Designing a minibinder for a viral sulfhydryl oxidase

A protein surface that mixes oily side chains with charged and polar ones poses an awkward chemical problem. A binder must cover the hydrocarbon while compensating any polar group that it strips of water. The FAD-linked sulfhydryl oxidase of African swine fever virus presented such a surface, formed by helices and an adjoining loop. Every structure and binding effect described here was computed, not measured.

The target sequence: MLHWGPKFWRALHLYAIFFSDAPNWKEKYEAIQWILNFIESLPCTMCRHHAFSYLTKNPLTLNNSEDFQYWTFAFHNNVNKRLNKKIISWSEYKNIYEQSILKTIEYGKTDFIGAWSSL

The starting 93-residue minibinder: PSEFIIALAQDPNVSKAIKALIQFITAVLPDDDMRSKKKRKALKKMIKILRKLKAKADKEPKKTRKQLDKAVKKFLKEYEAIEAAIAATGNVD

This is the structural model for those sequences.
């Protein structure tokens, strides 16, 4: 039902990874606008409603990049849990997923990375 | 800060404007300390008002827009007065 493919998750997580470690008000404003526009652009009506509902209950945490990454990590797990897909720990995100996604080298999906980000 | 709140409040969809304002004010809420006490209080008060307006935004969008515009104007006046008072005392120390 939800079609948030690897490209959607990659864009979301990379935004948070490259977010400032000491953001000013302009950077927080821009992140909020980016997230709202990004969610609004999702083609699936149920996907958009779920994402906006999650955002209402769980405000963005924008004190630094790691807080924002935790937010995107928790959101991803929330979606996967609803879809009966793999969820991961914060340790697995930091030690495995973040390292893999930060590399710009093209390579095929592994079972771990693919299972968390797959449709 | 007032420019960002004004920009967010101007979204023609009042529900989207309120959602964005709640996110922004939450994201800029200062730590709970003596230097930020009045600013923090004003920001938290505005969050409470915005949540009440959010509950009505879909059912009564025109009425909610008028209430939002009034709330934003009142908040900005209060917040700017707080910042001016802090600047006057901080610049004199």
């Amino acid at each position: 039902m939800l079609h948030w493919g690897p490209k959607f998750w990659r864009a979301l997580h990379l935004y948070a990874i490259f977010f400032s470690d000491a953001p000013n008000w302009k950077e927080k404003y821009e992140a909020i606008q980016w997230i709202l526009n990004f969610i609004e652009s999702l083609p699936c009506t149920m996907c958009r409603h779920h994402a906006f509902s999650y955002l209402t209950k769980n405000p963005l945490t924008l004190n630094n990049s790691e807080d924002f990454q935790y937010w995107t990590f928790a959101f991803h797990n929330n979606v996967n849990k609803r879809l009966n897909k793999k969820i991961i720990s914060w340790s697995e995100y930091k030690n495995i997923y973040e390292q893999s996604i930060l590399k710009t080298i093209e390579y095929g999906k592994t079972d771990f990375i693919g299972a968390w980000s797959s449709l | 800060p007032s420019e960002f709140i004004i920009a967010l409040a101007q979204d023609p969809n009042v529900s989207k404007a309120i959602k964005a304002l709640i996110q922004f004010i939450t994201a800029v809420l200062p730590d709970d300390d003596m230097r930020s006490k009045k600013k923090r209080k004003a920001l938290k008060k505005m969050i409470k008002i915005l949540r009440k307006l959010k509950a009505k935004a879909d059912k009564e969008p025109k009425k909610t827009r008028k209430q939002l515009d009034k709330a934003v104007k009142k908040f900005l006046k209060e917040y700017e007065a707080i910042e001016a008072a802090i600047a006057a005392t901080g610049n004199v120390d």

In the starting model, the binder's first helix laid Phe4, Ala7 and Leu8 against the target's Tyr29. Its second helix set Phe24 and Val28 against the target's Trp25 and extended Gln23 toward the target's loop. Each variant was compared with the parent sequence, meaning the best design up to that point, and every change was made on the binder.

Changing Pro1 to Met, at the amino terminus, was expected to hurt badly. The proline had rested on the target's Trp25, and with methionine the binder could not be placed reliably. A compact, rigid ring may have suited the indole better than a flexible chain, although that contact hardly explained so large an effect.

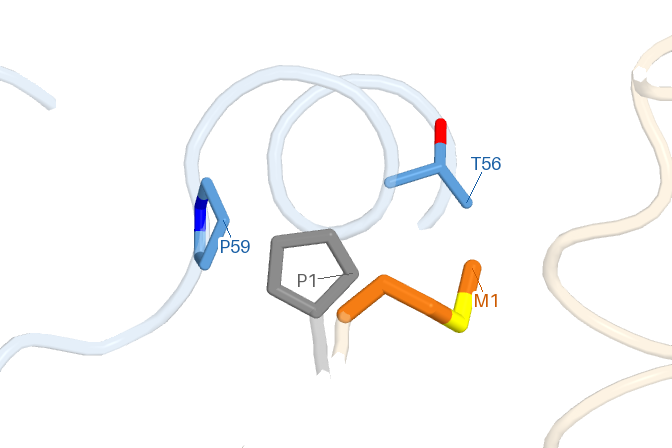
Pro1 to Met, with the parent overlaid on the new pose, the old side chain in gray, the new one in orange and target Thr56 and Pro59 in blue. Throughout, dashed lines are the polar contacts of just the one model drawn; the description keeps to bonds found in a majority of the models.

Tyr79 to Ser, in the fourth helix, was expected to give a far weaker binder. The tyrosine had only grazed the target's Trp25, yet no trustworthy complex emerged without it. Its ring may have supported the binder's own fold, a job that a small polar serine would do poorly.

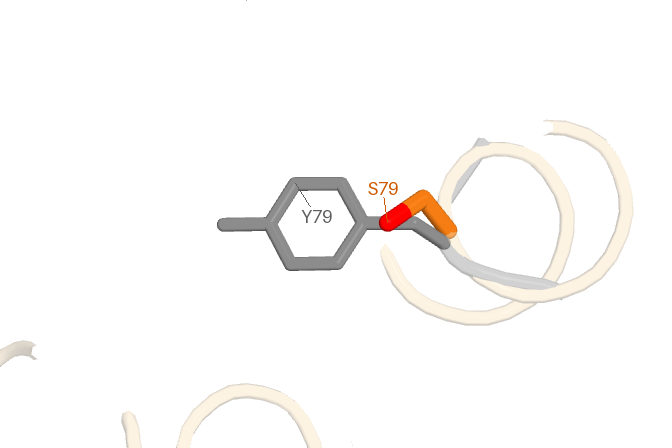
Tyr79 to Ser, with the parent overlaid on the new pose and no target residue near enough to draw.

In the second helix, Lys16 to Arg was expected to make little difference, and lysine stayed. It had formed a salt bridge with the target's Glu40, whereas arginine found no lasting partner despite having the same charge. The binder's Ala27 meanwhile settled against the target's Lys28. The salt bridge seemed to be worth little, as is common for ion pairs exposed to water.

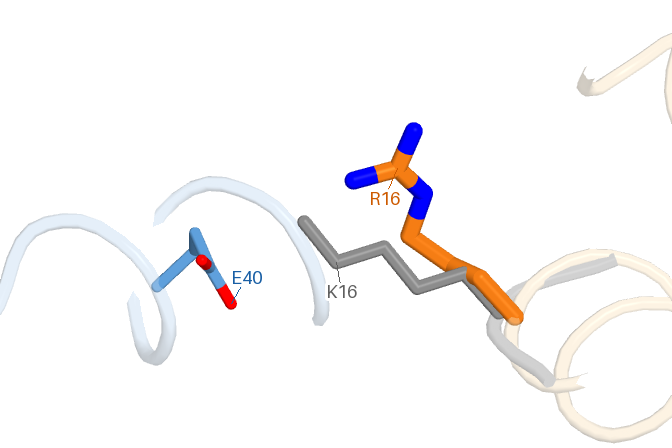
Lys16 to Arg, shown with target Glu40.

Phe24 to Trp, further along that helix, was expected to hurt severely. Phenylalanine had nestled among the target's Trp25, Tyr29 and Ile32, and the variant had no dependable binding position. The larger double ring probably did not fit that hydrophobic space.

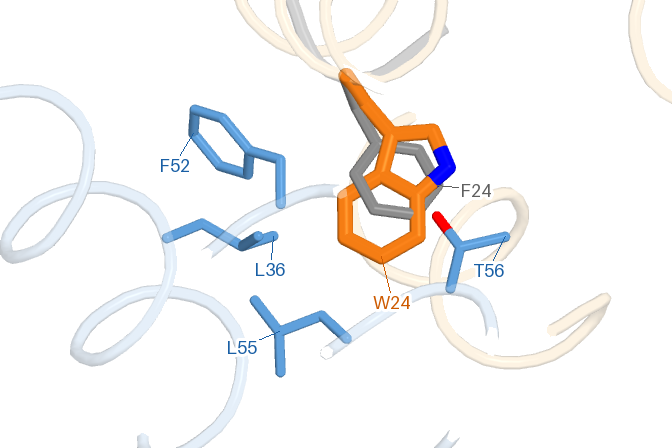
Phe24 to Trp, with the parent superimposed on the new pose beside target Leu36, Phe52, Leu55 and Thr56.

With Val28 to Ile, also in the second helix, expected binding stayed about level. Both branched side chains lay against the target's Trp25, so the extra carbon apparently added little. Elsewhere, the binder's Lys16 traded its salt bridge with target Glu40 for a hydrogen bond to target Asn37. The starting design remained the parent sequence.

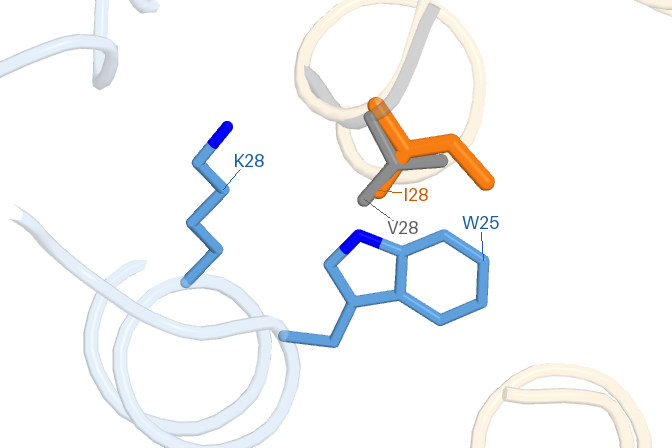
Val28 to Ile, shown with target Trp25 and Lys28.

A variant combining Leu8 to Met in the first helix with Lys16 to Arg in the second was expected to be a far stronger binder. Leucine had touched the target's Tyr29 and Gln33, while methionine kept only Tyr29, and the binder's Ala7 drew away from that ring. In place of lysine's bridge to target Glu40, arginine hydrogen-bonded to the target's Gln33 and Asn37 and lay along its Leu36. Because arginine alone had been neutral, methionine appeared necessary for the gain. Its flexible chain may have fitted the tyrosine better, or allowed arginine's broad guanidinium group to reach the amides. Both changes entered the parent sequence.

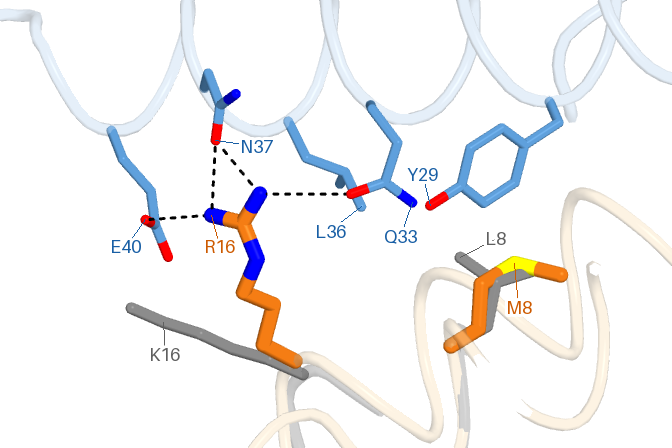
Leu8 to Met and Lys16 to Arg, shown with target Tyr29, Gln33, Leu36, Asn37 and Glu40.

Gln23 to Phe, in the second helix, was expected to hurt greatly. Glutamine had fitted against the target's Ile32, Leu55 and Pro59 while hydrogen-bonding to the target backbone at Leu55 and Leu60. With phenylalanine, the model found no convincing arrangement. A bulky ring lacking hydrogen-bonding groups was presumably a poor partner for that backbone.

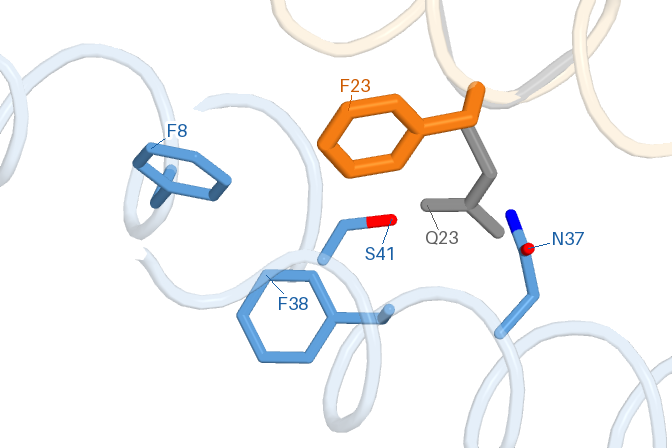
Gln23 to Phe, with the parent overlaid on the new pose near target Phe8, Asn37, Phe38 and Ser41.

Together, Gln23 to Met and Phe24 to Val were expected to produce a much weaker binder. The placement of the binder again became uncertain. Methionine lacked the amide that had bonded to the target backbone, and valine was probably too short to span the target's Trp25, Tyr29 and Ile32. Either loss could have been responsible, and neither change was kept.

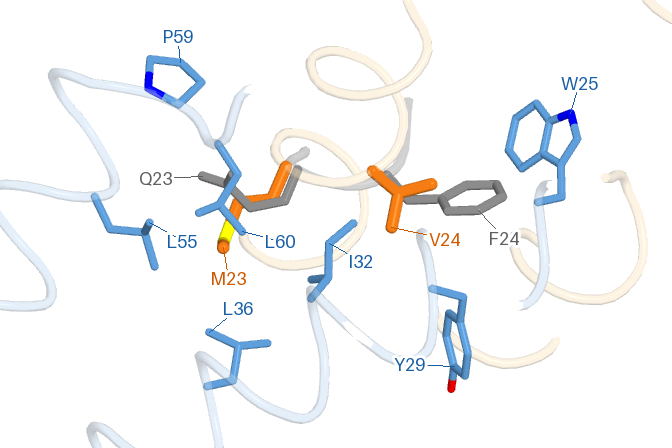
Gln23 to Met and Phe24 to Val, among target Trp25, Tyr29, Ile32, Leu55, Pro59 and Leu60.

Pairing Arg16 to Val with Ala20 to Gln, a turn apart on the second helix, was expected to hurt a great deal. Valine held none of arginine's contacts with the target's Gln33, Leu36 and Asn37. Alanine had only skimmed the target, whereas glutamine hydrogen-bonded to target Gln33 and pressed on target Leu36. A bond from the binder's Lys54 to target Thr56 also disappeared. The cost could have come from losing arginine, crowding position 20, or both.

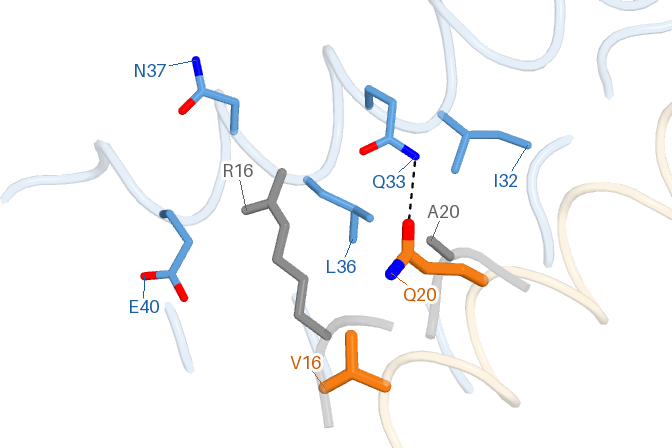
Arg16 to Val and Ala20 to Gln, shown with target Ile32, Gln33, Leu36, Asn37 and Glu40.

Lys19 to Leu, on the same helix, was expected to help greatly. Lysine had touched only the target's Phe52, while leucine reached the target's Leu36, Phe52, Leu55 and Thr56. This largely oily patch probably favored a branched hydrocarbon that could be buried without dehydrating a charge. Among other shifts, the binder's Pro30 met target Asn63 and its Asp31 bonded to target Trp25, although its Arg16 released target Gln33. Leucine joined the parent sequence.

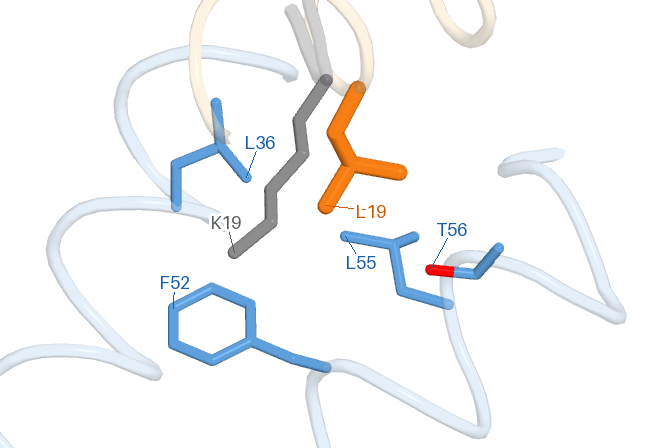
Lys19 to Leu, shown with target Leu36, Phe52, Leu55 and Thr56.

In the loop after the second helix, Met34 to Val was expected neither to help nor to hurt. Methionine had leaned on the target's Trp25, and valine made no persistent contact. The newly acquired contacts of the binder's Pro30 and Asp31 vanished too, suggesting that none of these interactions counted for much. Methionine stayed.

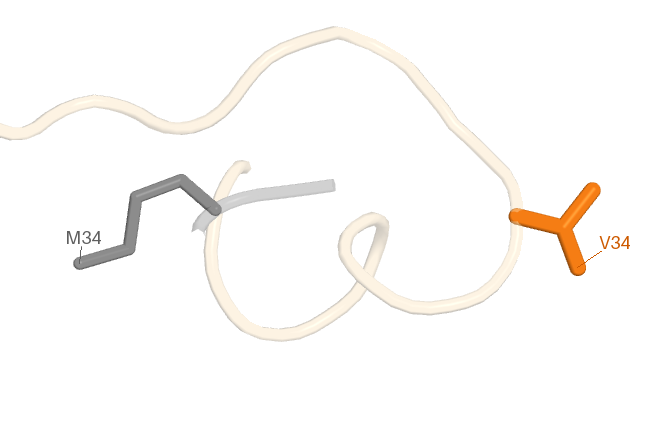
Met34 to Val, with the parent superimposed on the new pose and no target residue within drawing distance.

The variant with Val28 to Leu was expected to bind about as well as the parent sequence and was not adopted. Leucine lay on the target's Trp25 as valine had, while the binder's neighboring Ala27 exchanged its contacts with target Lys28 and Leu62 for one with that tryptophan. As with isoleucine, the exact aliphatic shape seemed unimportant.

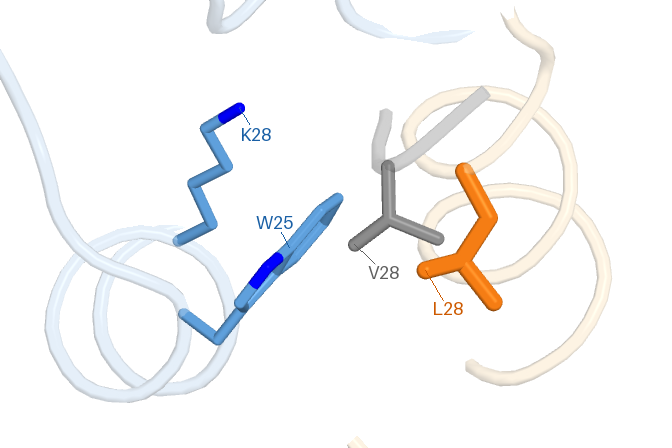
Val28 to Leu, beside target Trp25 and Lys28.

Asp31 to Phe, in the loop following the second helix, was expected to give a weaker binder. Aspartate had offered a hydrogen bond to the target's Trp25 and a salt bridge to its Lys28. Phenylalanine lay against both residues and target Asn24, but the binder's Phe24 lost touch with the tryptophan. The added ring apparently could not repay the lost charge pairing and the disturbed packing nearby.

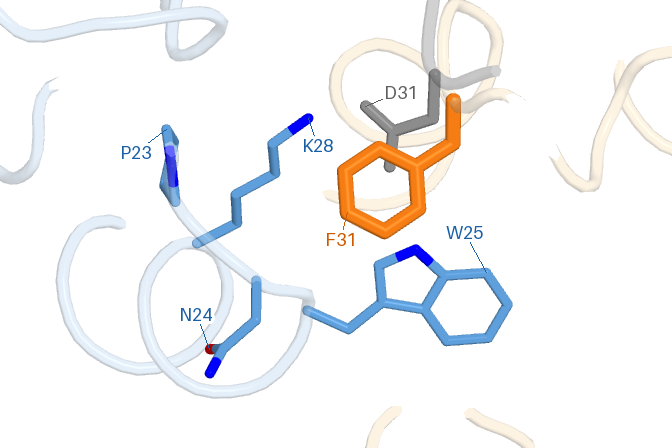
Asp31 to Phe, shown with target Pro23, Asn24, Trp25 and Lys28.

Phe4 to Tyr in the first helix, made along with Ala27 to Asn in the second, was expected to hurt. Tyrosine retained phenylalanine's contacts with the target's Trp25 and Tyr29 but not its Lys26. Asparagine preserved alanine's contacts and added hydrogen bonds to the target backbone at Leu60 and Leu62. However, the binder's Pro1 and Phe24 both came away from the tryptophan. Poorer packing may have outweighed the new bonds, though neither change could be singled out.

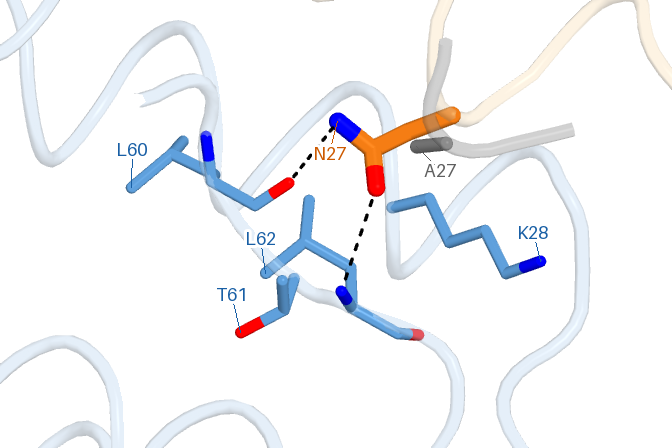
Ala27 to Asn, shown with target Lys28, Leu60, Thr61 and Leu62.

A variant carrying Leu19 to Ser and Val28 to Glu, both in the second helix, was expected to be a weaker binder. Serine left the patch around the target's Phe52 without a steady partner at this position. Glutamate still touched target Trp25, but put a charge where hydrocarbons had served, and the binder's Thr26 and Ala27 lost their hold on the target's loop. The result fitted a need for leucine at position 19 without isolating it.

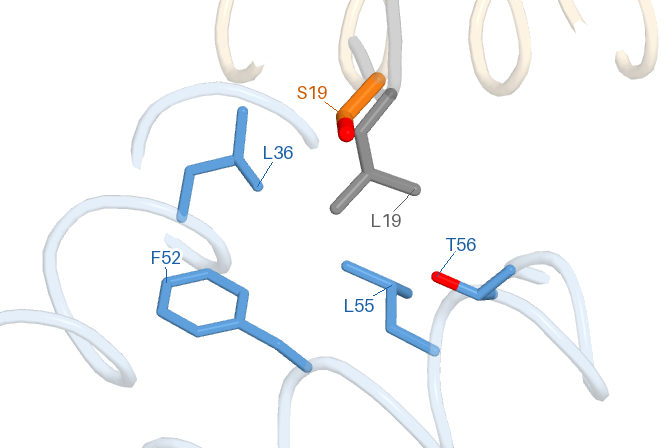
Leu19 to Ser, shown with target Leu36, Phe52, Leu55 and Thr56.

On its own, Ala20 to Met was expected to hurt. Alanine had sat at the very edge of contact with the target's Ile32, Gln33 and Leu36. Methionine pressed against that isoleucine and leucine, while the binder's Leu19 lost its own contact with target Leu36. The longer chain probably competed with its neighbor for space, so this result and the earlier glutamine variant were both consistent with a need for a small residue.

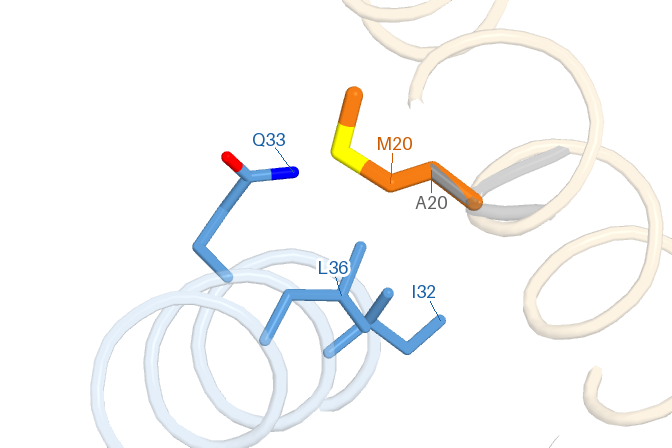
Ala20 to Met, beside target Ile32, Gln33 and Leu36.

Shortening Gln23 to Asn was expected to leave binding essentially unchanged. Asparagine gave up the target's Leu55, but kept the hydrogen bond to the backbone of target Leu60 and fitted against that residue and the target's Ile32 and Pro59. Set beside the phenylalanine and methionine variants, this suggested that the amide mattered more than its exact reach. The parent sequence kept glutamine.

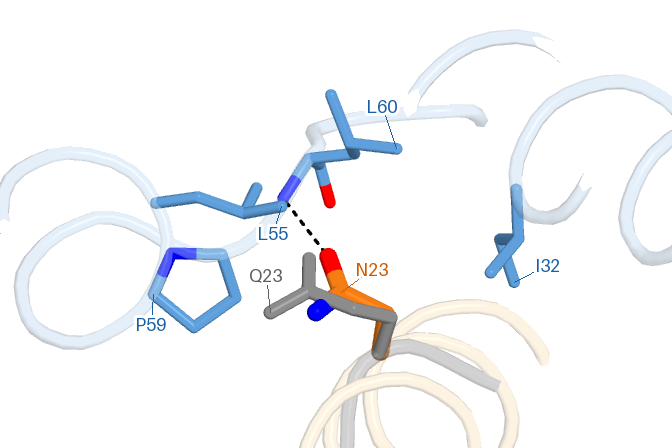
Gln23 to Asn, shown with target Ile32, Leu55, Pro59 and Leu60.

Pro30 to Asn, at the end of the second helix, was expected to help slightly. Proline had simply rested against the target's Asn63. Asparagine made a backbone hydrogen bond to it, and the binder's Asp32 bonded to it as well, perhaps because removing the ring freed the local backbone. The binder's Arg16 regained target Gln33, but its Ala27 lost target Lys28 and Leu62, and its Asp31 lost the hydrogen bond to target Trp25. These trades may explain the small margin. The change was kept.

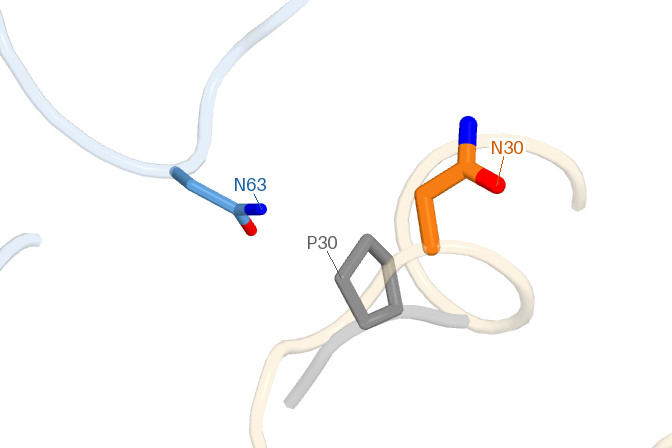
Pro30 to Asn, beside target Asn63.

The best design overall carried Leu8 to Met, Lys16 to Arg, Lys19 to Leu and Pro30 to Asn. It was expected to be a far stronger binder than the starting design, and its interface was modelled with confidence.

Its sequence: PSEFIIAMAQDPNVSRAILALIQFITAVLNDDDMRSKKKRKALKKMIKILRKLKAKADKEPKKTRKQLDKAVKKFLKEYEAIEAAIAATGNVD

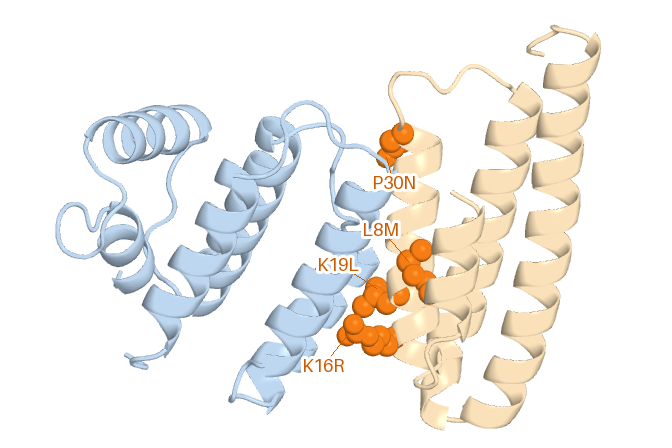
The whole final complex, with the target in pale blue, the binder in pale orange and the side chains that differ from the start as orange spheres.

Taken together, the predictions favored a binder that covered two hydrophobic areas. Around the target's Trp25, Tyr29 and Ile32, they favored the binder's Phe4 and Phe24, with a medium-sized aliphatic residue at position 28. Against the target's Leu36, Phe52 and Leu55, they favored leucine at position 19. Methionine at position 8 was favored in combination with arginine at 16, which reached the target's Gln33 and Asn37.

The other polar positions did best when matched to specific partners: an amide at binder position 23 for the target backbone at Leu60, aspartate at 31 for target Lys28 and, by a slight margin, asparagine at 30 beside target Asn63. The predictions argued against extra bulk at binder positions 20 and 24, against replacing the polar groups at 23 and 31 with phenylalanine, and against assuming that residues with little target contact, such as the binder's Pro1 and Tyr79, were free to change.